# Minibinder design against a SAF domain protein from Alteromonadales

Target sequence: MSEIILINNEDNVLICCSPLKKGQEISIDSVKYKLESDLDIGHKIARKALSKGDKVIKYGVSIGSMLSDTEIGQHVHLHNMKSDYISSHTRQSKVGEA

Starting minibinder: QSRFKKFVKLRTKLIKKAEKEVKKTSDKKVVKIFKKAKKQLKKLLKNGDESQFDSILKRIKVFASYASEYTGNDELYDIIF

Predicted structure:
């Protein structure tokens, strides 16, 4: 059973289907890599080297962009990417009414 | 097809995780709204197939937005969607 999934062939991230451990070997396009941190289910792993400003592609569409360079096999999350998600807490005009 | 099945299984697990976080808010009205959205999404996941992928993604995106809004934790959106 695969512990990571490529959802769309155009994606530059892979998704954890189960909890993974720091130091655990994973295979990305037939090349082995060791995880640098524990990753829980649903987290993203770089499928290839990503540069600052690169779009993060999931489901074949952009979901955000990189804030720093990242190597293959490294964790991609809000510490090194910005999401295209805009919460209602970011839109002050609506939240300002009590 | 097996990729779609793994996708569905993954989303089912993430829905459960999100519900646990929302329940910690203790707002019964919010929890009720969230449970309704969860029920609709699970029905679509159970009965759907790969041809409905875009519709399912839209429902997951809405669900992820609810989880982040109700908990105040934007990281939930990034994980769920």
């Amino acid at each position: 059973m695969s512990e990571i999934i490529l959802i769309n062939n155009e994606d530059n991230v892979l998704i954890c289907c189960s909890p993974l451990k720091k130091g655990q070997e994973i295979s990305i396009d037939s090349v082995k890599y060791k995880l640098e941190s524990d990753l829980d289910i649903g987290h993203k792993i770089a499928r290839k080297a990503l540069s600052k400003g690169d779009k993060v592609i999931k489901y074949g569409v952009s979901i955000g962009s990189m804030l720093s360079d990242t190597e293959i096999g490294q964790h991609v999350h809000l510490h090194n990417m910005k999401s295209d998600y805009i919460s209602s807490h970011t839109r002050q005009s609506k939240v300002g009414e009590a | 097809q097996s990729r779609f099945k793994k996708f569905v299984k993954l989303r089912t697990k993430l829905i459960k995780k999100a519900e646990k976080e929302v329940k910690k808010t203790s707002d019964k009205k919010v929890v009720k709204i969230f449970k309704k959205a969860k029920k609709q999404l699970k029905k679509l996941l159970k009965n759907g197939d790969e041809s409905q992928f875009d519709s399912i993604l839209k429902r997951i995106k809405v669900f992820a937005s609810y989880a982040s809004e109700y908990t105040g934790n934007d990281e939930l959106y990034d994980i769920i969607f």

All structures and changes in binding described here are predictions of a computational model, not experimental observations.

## Round 1: F7A+F81W

F7A+F81W was predicted to destabilize the complex. In the parent, Phe7 in helix 1 and the C-terminal Phe81 both lay against target Tyr59, and the Phe81 backbone hydrogen-bonded to target Lys58 and Tyr59. The mutant could not be placed reliably on the target. Removing one ring and enlarging the other may have spoiled the fit around Tyr59, but the two effects could not be separated.

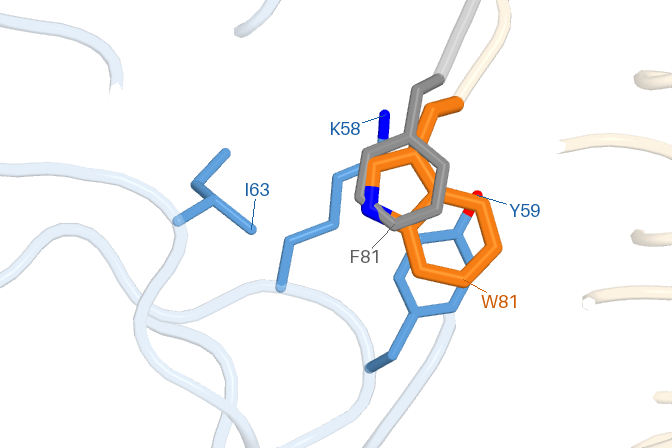
F81W near target Lys58, Tyr59 and Ile63, with the old side chain in gray, the new one in orange and target residues in blue. Here and below, any dashes link polar atoms that lie close in one sampled model; some don't hold up in repeat predictions, and the text doesn't count them.

## Round 2: L57V

The calculation strongly favored L57V. Binder residue 57, in helix 3, touched target Tyr59 as either leucine or valine. The new contacts appeared in helix 1, where binder Lys6 reached target Ser2 and Cys17 and hydrogen-bonded to the backbone of Ile4. The shorter side chain may have let the binder settle more closely while keeping a hydrophobic contact with the tyrosine. This mutant became the parent.

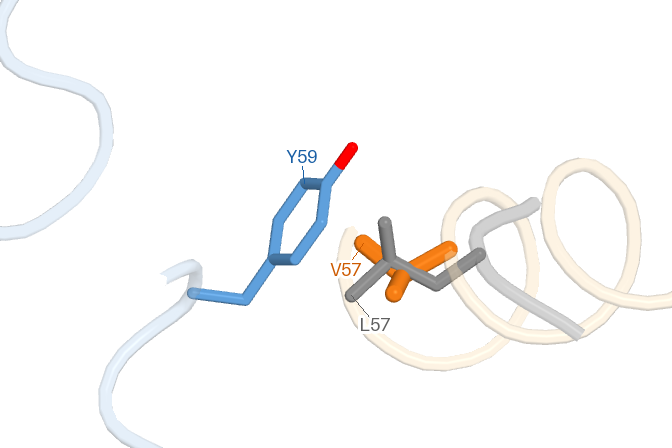
L57V beside target Tyr59.

## Round 3: F7T+Y77L

F7T+Y77L came out far behind in the prediction. Binder Phe7 had rested against target Ile7 and Tyr59, and Tyr77 in helix 4 against target Tyr85. The model gave no dependable arrangement for the mutant complex. Both mutations replaced an aromatic ring with a smaller side chain, so lost contact surface was a plausible cause, though neither could be singled out.

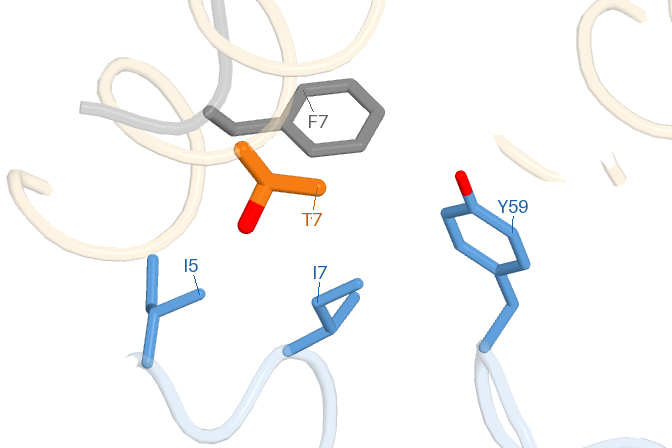
F7T with target Ile5, Ile7 and Tyr59.

## Round 4: F81D

F81D was predicted to destabilize the complex greatly. Binder Phe81 had combined a ring contact to target Tyr59 with backbone hydrogen bonds to Lys58 and Tyr59. With aspartate there, the binder's position became uncertain. Aspartate has the same backbone groups, which suggested that the ring itself mattered and that a small, charged side chain could not hold the end of the chain against the target.

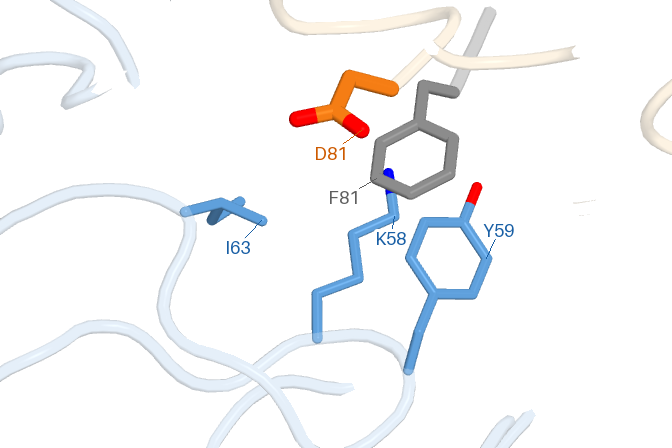
F81D near target Lys58, Tyr59 and Ile63.

## Round 5: D54F+K61R

D54F+K61R was heavily disfavored by the calculation. Neither of these helix 3 residues had a persistent target contact in the parent. Phe54 only grazed target Tyr59, while Arg61 lay against target Tyr85. Meanwhile, binder Lys6 lost its hydrogen bond to the target Ile4 backbone and its contact with Cys17, and binder Glu69 lost its bond to the target Ser88 backbone. The new contacts apparently did not make up for these losses.

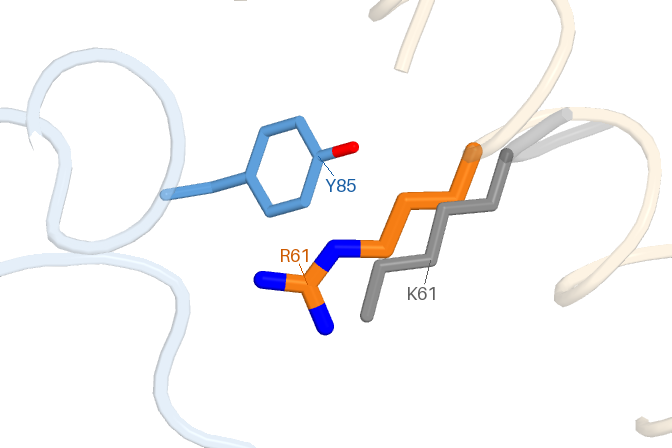
K61R beside target Tyr85.

## Round 6: F7T

On its own, F7T fell far behind the parent in the prediction. Where binder Phe7 had bridged target Ile7 and Tyr59, threonine just brushed Ile5 and Ile7. Binder Lys6 also let go of target Ser2 and the Ile4 backbone, and binder Ser65 left target Tyr85. Binder Asp74 and Asp78 gained contacts with target Tyr85 and Ser83, respectively. Threonine was probably too small and polar for this hydrophobic patch, and it could have accounted for the round 3 result without Y77L.

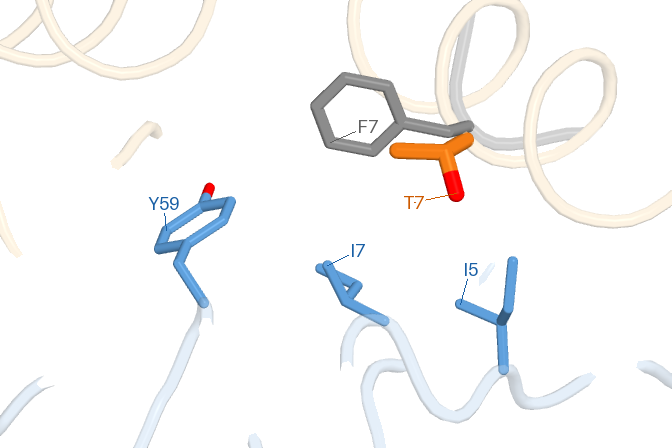
F7T with target Ile5, Ile7 and Tyr59.

## Round 7: K61R+S65Y

The model predicted that K61R+S65Y would destabilize the complex by a wide margin. In helix 3, residue 61 stayed clear of the target, and Tyr65 touched target Tyr85 as serine had. Binder Arg3, Glu69 and Asp74 gained contacts with target Ile7, Ser87 and Tyr85, respectively, while Asp74 lost a hydrogen bond to target Thr90. These changes did not explain so large a drop.

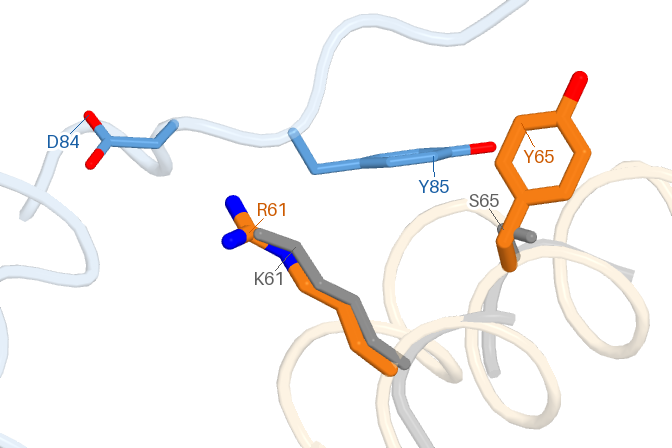
S65Y and K61R near target Asp84 and Tyr85.

## Round 8: S65N

S65N was strongly disfavored by the calculation. Binder Ser65 had sat against target Tyr85, and the asparagine mutant had no well-defined placement on the target. Asparagine generally suits helices poorly and might have disturbed helix 3, but the contacts offered no clear explanation.

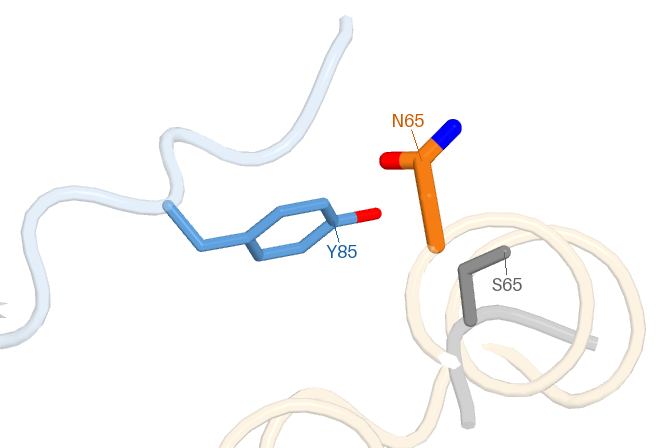
S65N beside target Tyr85.

## Round 9: L14A

L14A came out far behind in the prediction. Leu14, in binder helix 1, had covered target Ile41 and Gly42, and without it the model could not settle on a binding arrangement. Glycine has no side chain, leaving room that a leucine can fill while also touching the neighboring isoleucine. Alanine was probably too short to do this.

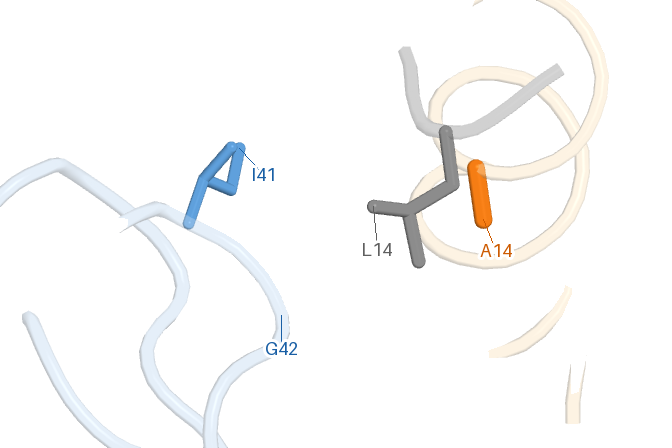
L14A facing target Ile41 and Gly42.

## Round 10: L10F+L14T

A large destabilization of the complex was predicted for L10F+L14T. The two leucines, a turn apart in helix 1, had formed a continuous hydrophobic surface, with Leu10 on target Ile15 and Ile41 and Leu14 on Ile41 and Gly42. The mutant could not be docked with any certainty. Shortening residue 14 may have been enough, as in round 9, so the effect of phenylalanine at 10 remained unknown.

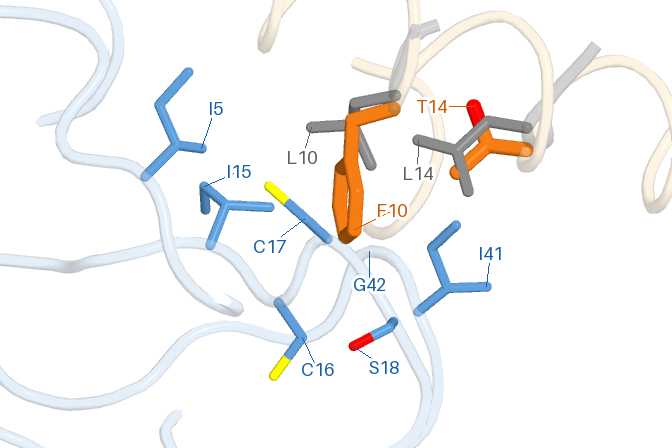
L10F and L14T, with the variant laid onto the parent's pose, among target Ile5, Ile15, Cys17, Ile41 and Gly42.

## Round 11: K6R+K61R

K6R+K61R was predicted to stabilize the complex. Binder Lys6 had touched target Met1, Ser2, Ile5 and Cys17, with hydrogen bonds to the Ser2 side chain and the backbones of Ser2 and Ile4. Arg6 kept the backbone bonds and the Ile5 contact, while residue 61 had no lasting target contact before or after. Arginine's guanidinium group is well suited to bonding with exposed backbone carbonyls, but no new contact explained the gain, and neither mutation could be credited alone. Both were carried into the new parent.

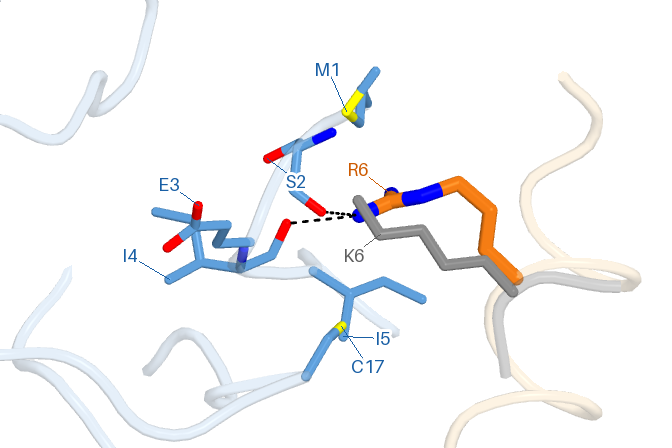
K6R near target Met1, Ser2, Glu3, Ile4, Ile5 and Cys17.

## Round 12: V62K+I80F

The calculation disfavored V62K+I80F. Binder positions 62, in helix 3, and 80, in helix 4, made no consistent contact with the target in either design. The mutations may have disturbed the binder's own packing, but the interface contacts did not account for the result.

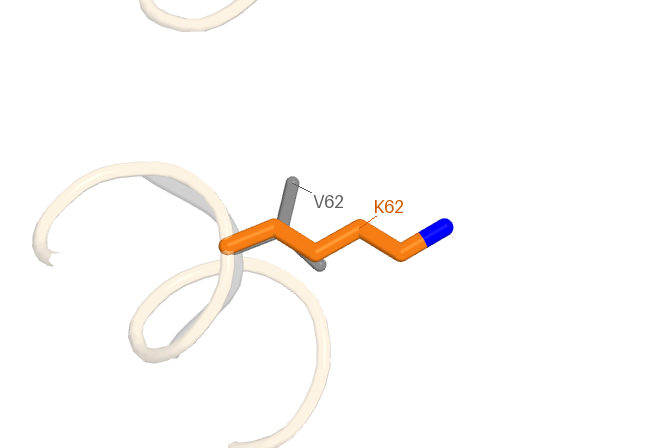
V62K, with no target residue close enough to be drawn.

## Round 13: R11Y+D78A

R11Y+D78A came out ahead in the prediction. Arg11 in helix 1 had hydrogen-bonded to target Tyr59 but placed a positive charge close to target Lys58. Tyr11 hydrogen-bonded to both residues and also lay against Tyr59. In helix 4, Asp78 gave up its salt bridge with target Lys44 and its hydrogen bond and packing with His77. Ala78 kept the contact with target Leu78 and bonded to Lys44 through its own backbone.

Nearby, binder Glu75 gained a hydrogen bond to target His77 while leaving Leu78, and the binder Ile80 backbone bonded to target Tyr59. Relief of charge repulsion and a closer approach of helix 4 could each have contributed. The double mutant became the parent.

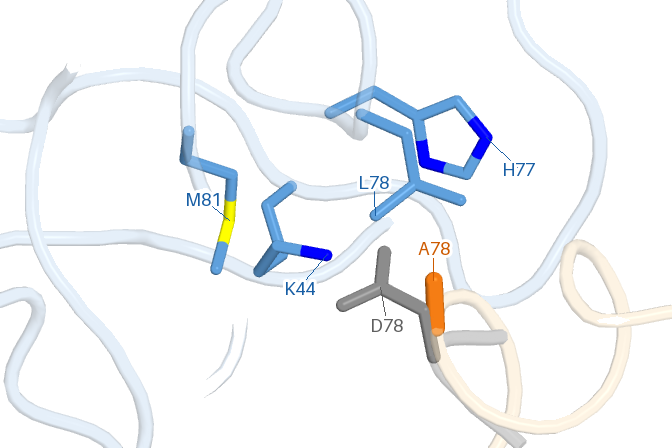
D78A among target Lys44, His77, Leu78 and Met81.

## Round 14: S65Y

S65Y came out about level with the parent in the prediction. Binder Ser65 had no regular target contact in this background. Tyr65 reached target Tyr85 and hydrogen-bonded to the Ser88 backbone, and binder Ser68 and Asp74 also met Tyr85. These additions brought no clear benefit, so serine was retained. The contrast with round 7 suggested that the effect of tyrosine here depended on the rest of the binder.

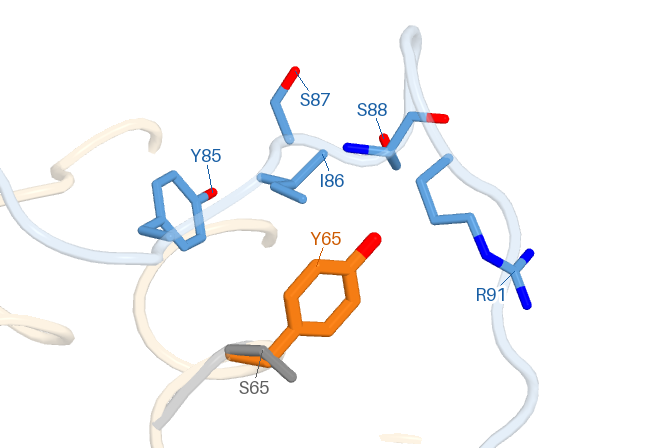
S65Y, with the old binder laid onto the new pose, near target Tyr85, Ile86, Ser87, Ser88 and Arg91.

## Round 15: R3Q+F7H

R3Q+F7H was predicted to destabilize the complex severely. Arg3 in helix 1 had lain along target Ile5 and Ile7, hydrogen-bonding to Asn9 and the Leu6 backbone, whereas Gln3 only skimmed Ile5 and Leu6. His7 touched target Ile5 and Ile7 but missed Tyr59. The binder shifted, its Tyr11 lost the bond to target Lys58 and the packing against Tyr59, and its Ile80 lost the backbone bond to Tyr59. Glutamine's shorter reach and histidine's polarity may both have loosened helix 1.

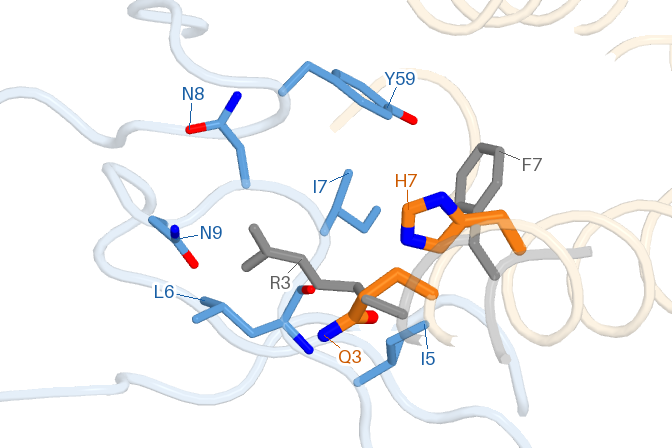
R3Q and F7H near target Ile5, Leu6, Ile7, Asn8, Asn9 and Tyr59.

## Round 16: F7T+F81D

The calculation strongly disfavored F7T+F81D, as it had each mutation separately. Binder Thr7 touched target Ile7 but not Tyr59. Asp81 kept the backbone hydrogen bond to target Lys58 but lost the one to Tyr59, along with the ring's contacts with Tyr59 and Ile63. The binder moved, separating its Phe53, Ile79 and Ile80 from target Ile7, His43 and Tyr59, respectively. Both rings appeared to help hold the wider interface in position.

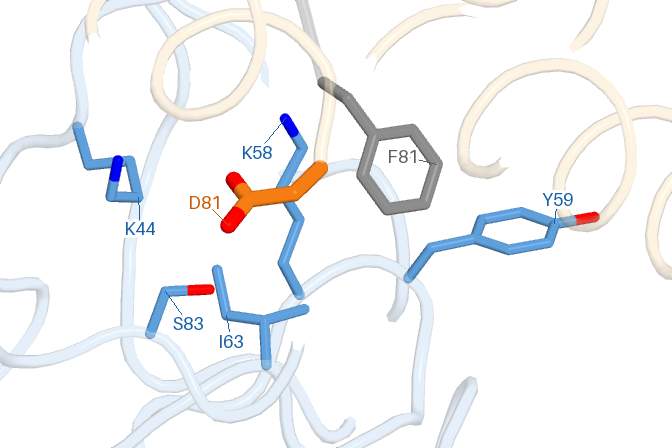
F81D among target Lys44, Lys58, Tyr59, Ile63 and Ser83.

## Round 17: V57Y+F81L

V57Y+F81L came out a long way behind in the prediction. Binder Tyr57 still touched target Tyr59, but Leu81 abandoned Lys58, Tyr59 and Ile63 for target Tyr85 and Ile86. Binder Arg61 gained a hydrogen bond to Tyr85, while Tyr11 and Ile80 lost contacts with target Tyr59 and Phe53 left target Ile7. Extra bulk at 57 may have crowded the site, consistent with round 2, or leucine may have failed to anchor the C-terminus.

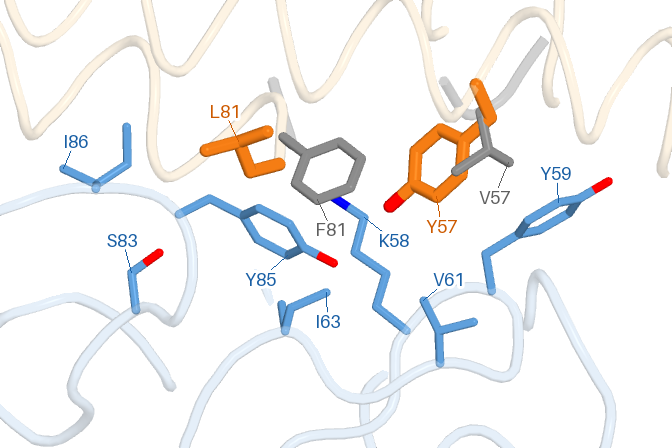
F81L and V57Y near target Lys58, Tyr59, Ile63, Tyr85 and Ile86.

## Round 18: K58Q

K58Q left the predicted stability of the complex essentially unchanged. Binder residue 58, in helix 3, stayed off the target as either lysine or glutamine, and the only loss was the contact between binder Arg3 and target Ile5. A positive charge seemed unnecessary at this position. The parent was kept.

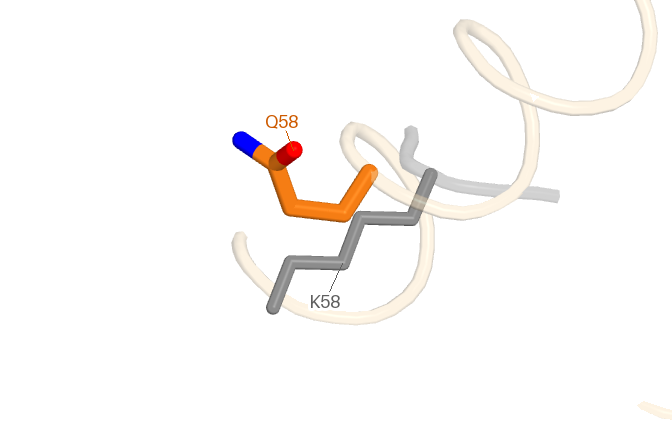
Binder K58Q, with no target residue close enough to be drawn.

## Round 19: L14W+K17N

L14W+K17N was heavily disfavored by the calculation. Binder Leu14 had covered target Ile41 and Gly42, and Lys17, a turn further along helix 1, had touched Ile41 and formed a salt bridge with target Asp40. The mutant yielded no trustworthy model of the complex. Tryptophan may have been too large for the space over Gly42, and neutral asparagine could not keep the salt bridge, so either might have been responsible.

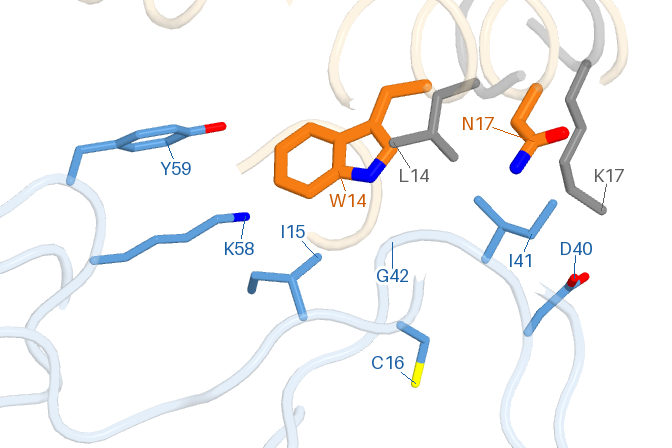
L14W and K17N near target Ile15, Asp40, Ile41, Gly42, Lys58 and Tyr59.

## The resulting design

The best design was the one from round 13, carrying K6R+R11Y+L57V+K61R+D78A. It came out far ahead of the starting minibinder in the prediction, and its interface was modelled with confidence.

Final sequence: QSRFKRFVKLYTKLIKKAEKEVKKTSDKKVVKIFKKAKKQLKKLLKNGDESQFDSIVKRIRVFASYASEYTGNDELYAIIF

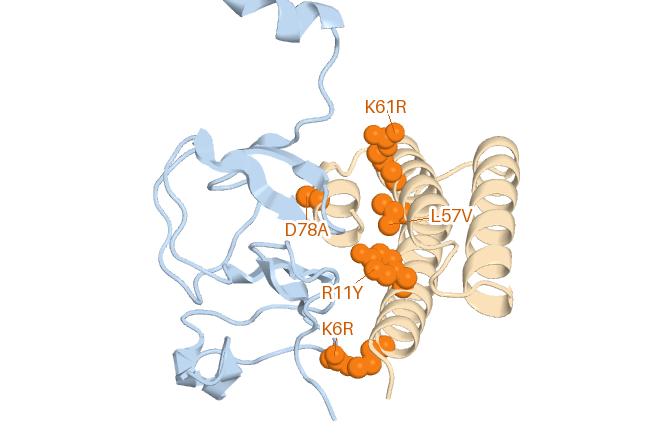
The whole final complex, with the target in pale blue, the binder in pale orange and side chains that differ from the start as orange spheres.

## What the predictions favored

The modelled interface centered on target Tyr59, surrounded by binder Phe7, Tyr11, Phe53, Val57 and Phe81. The predictions favored phenylalanine at 7 and 81, and every variant that replaced either fell behind, although only F7T and F81D were tested alone. Compact, hydrophobic valine at 57 gave the one large gain. Tyrosine at 11, introduced together with alanine at 78, offered a neutral hydrogen-bonding partner for target Lys58 in place of a like charge.

A second hydrophobic patch, target Ile15, Ile41 and Gly42, was covered by binder Leu10 and Leu14. Leucine appeared to be a good size at 14, since variants with smaller or much larger residues there were all disfavored. At the edges, the best design used long, basic side chains: Arg3 and Arg6 bonded to the target's N-terminal backbone, and Lys17 paired with target Asp40. Binder residues 78, 80 and 81 bonded through their backbones to target Lys44, Lys58 and Tyr59, and the salt bridge from position 78 was dispensable in the presence of Tyr11.

The predictions argued against small or polar replacements for the phenylalanines at 7 and 81, against shortening Leu14, and against asparagine at 65. Variants that added contacts around target Tyr85 brought no predicted gain, so the calculations favored preserving the close fit around Tyr59 and Ile41 over extending the interface.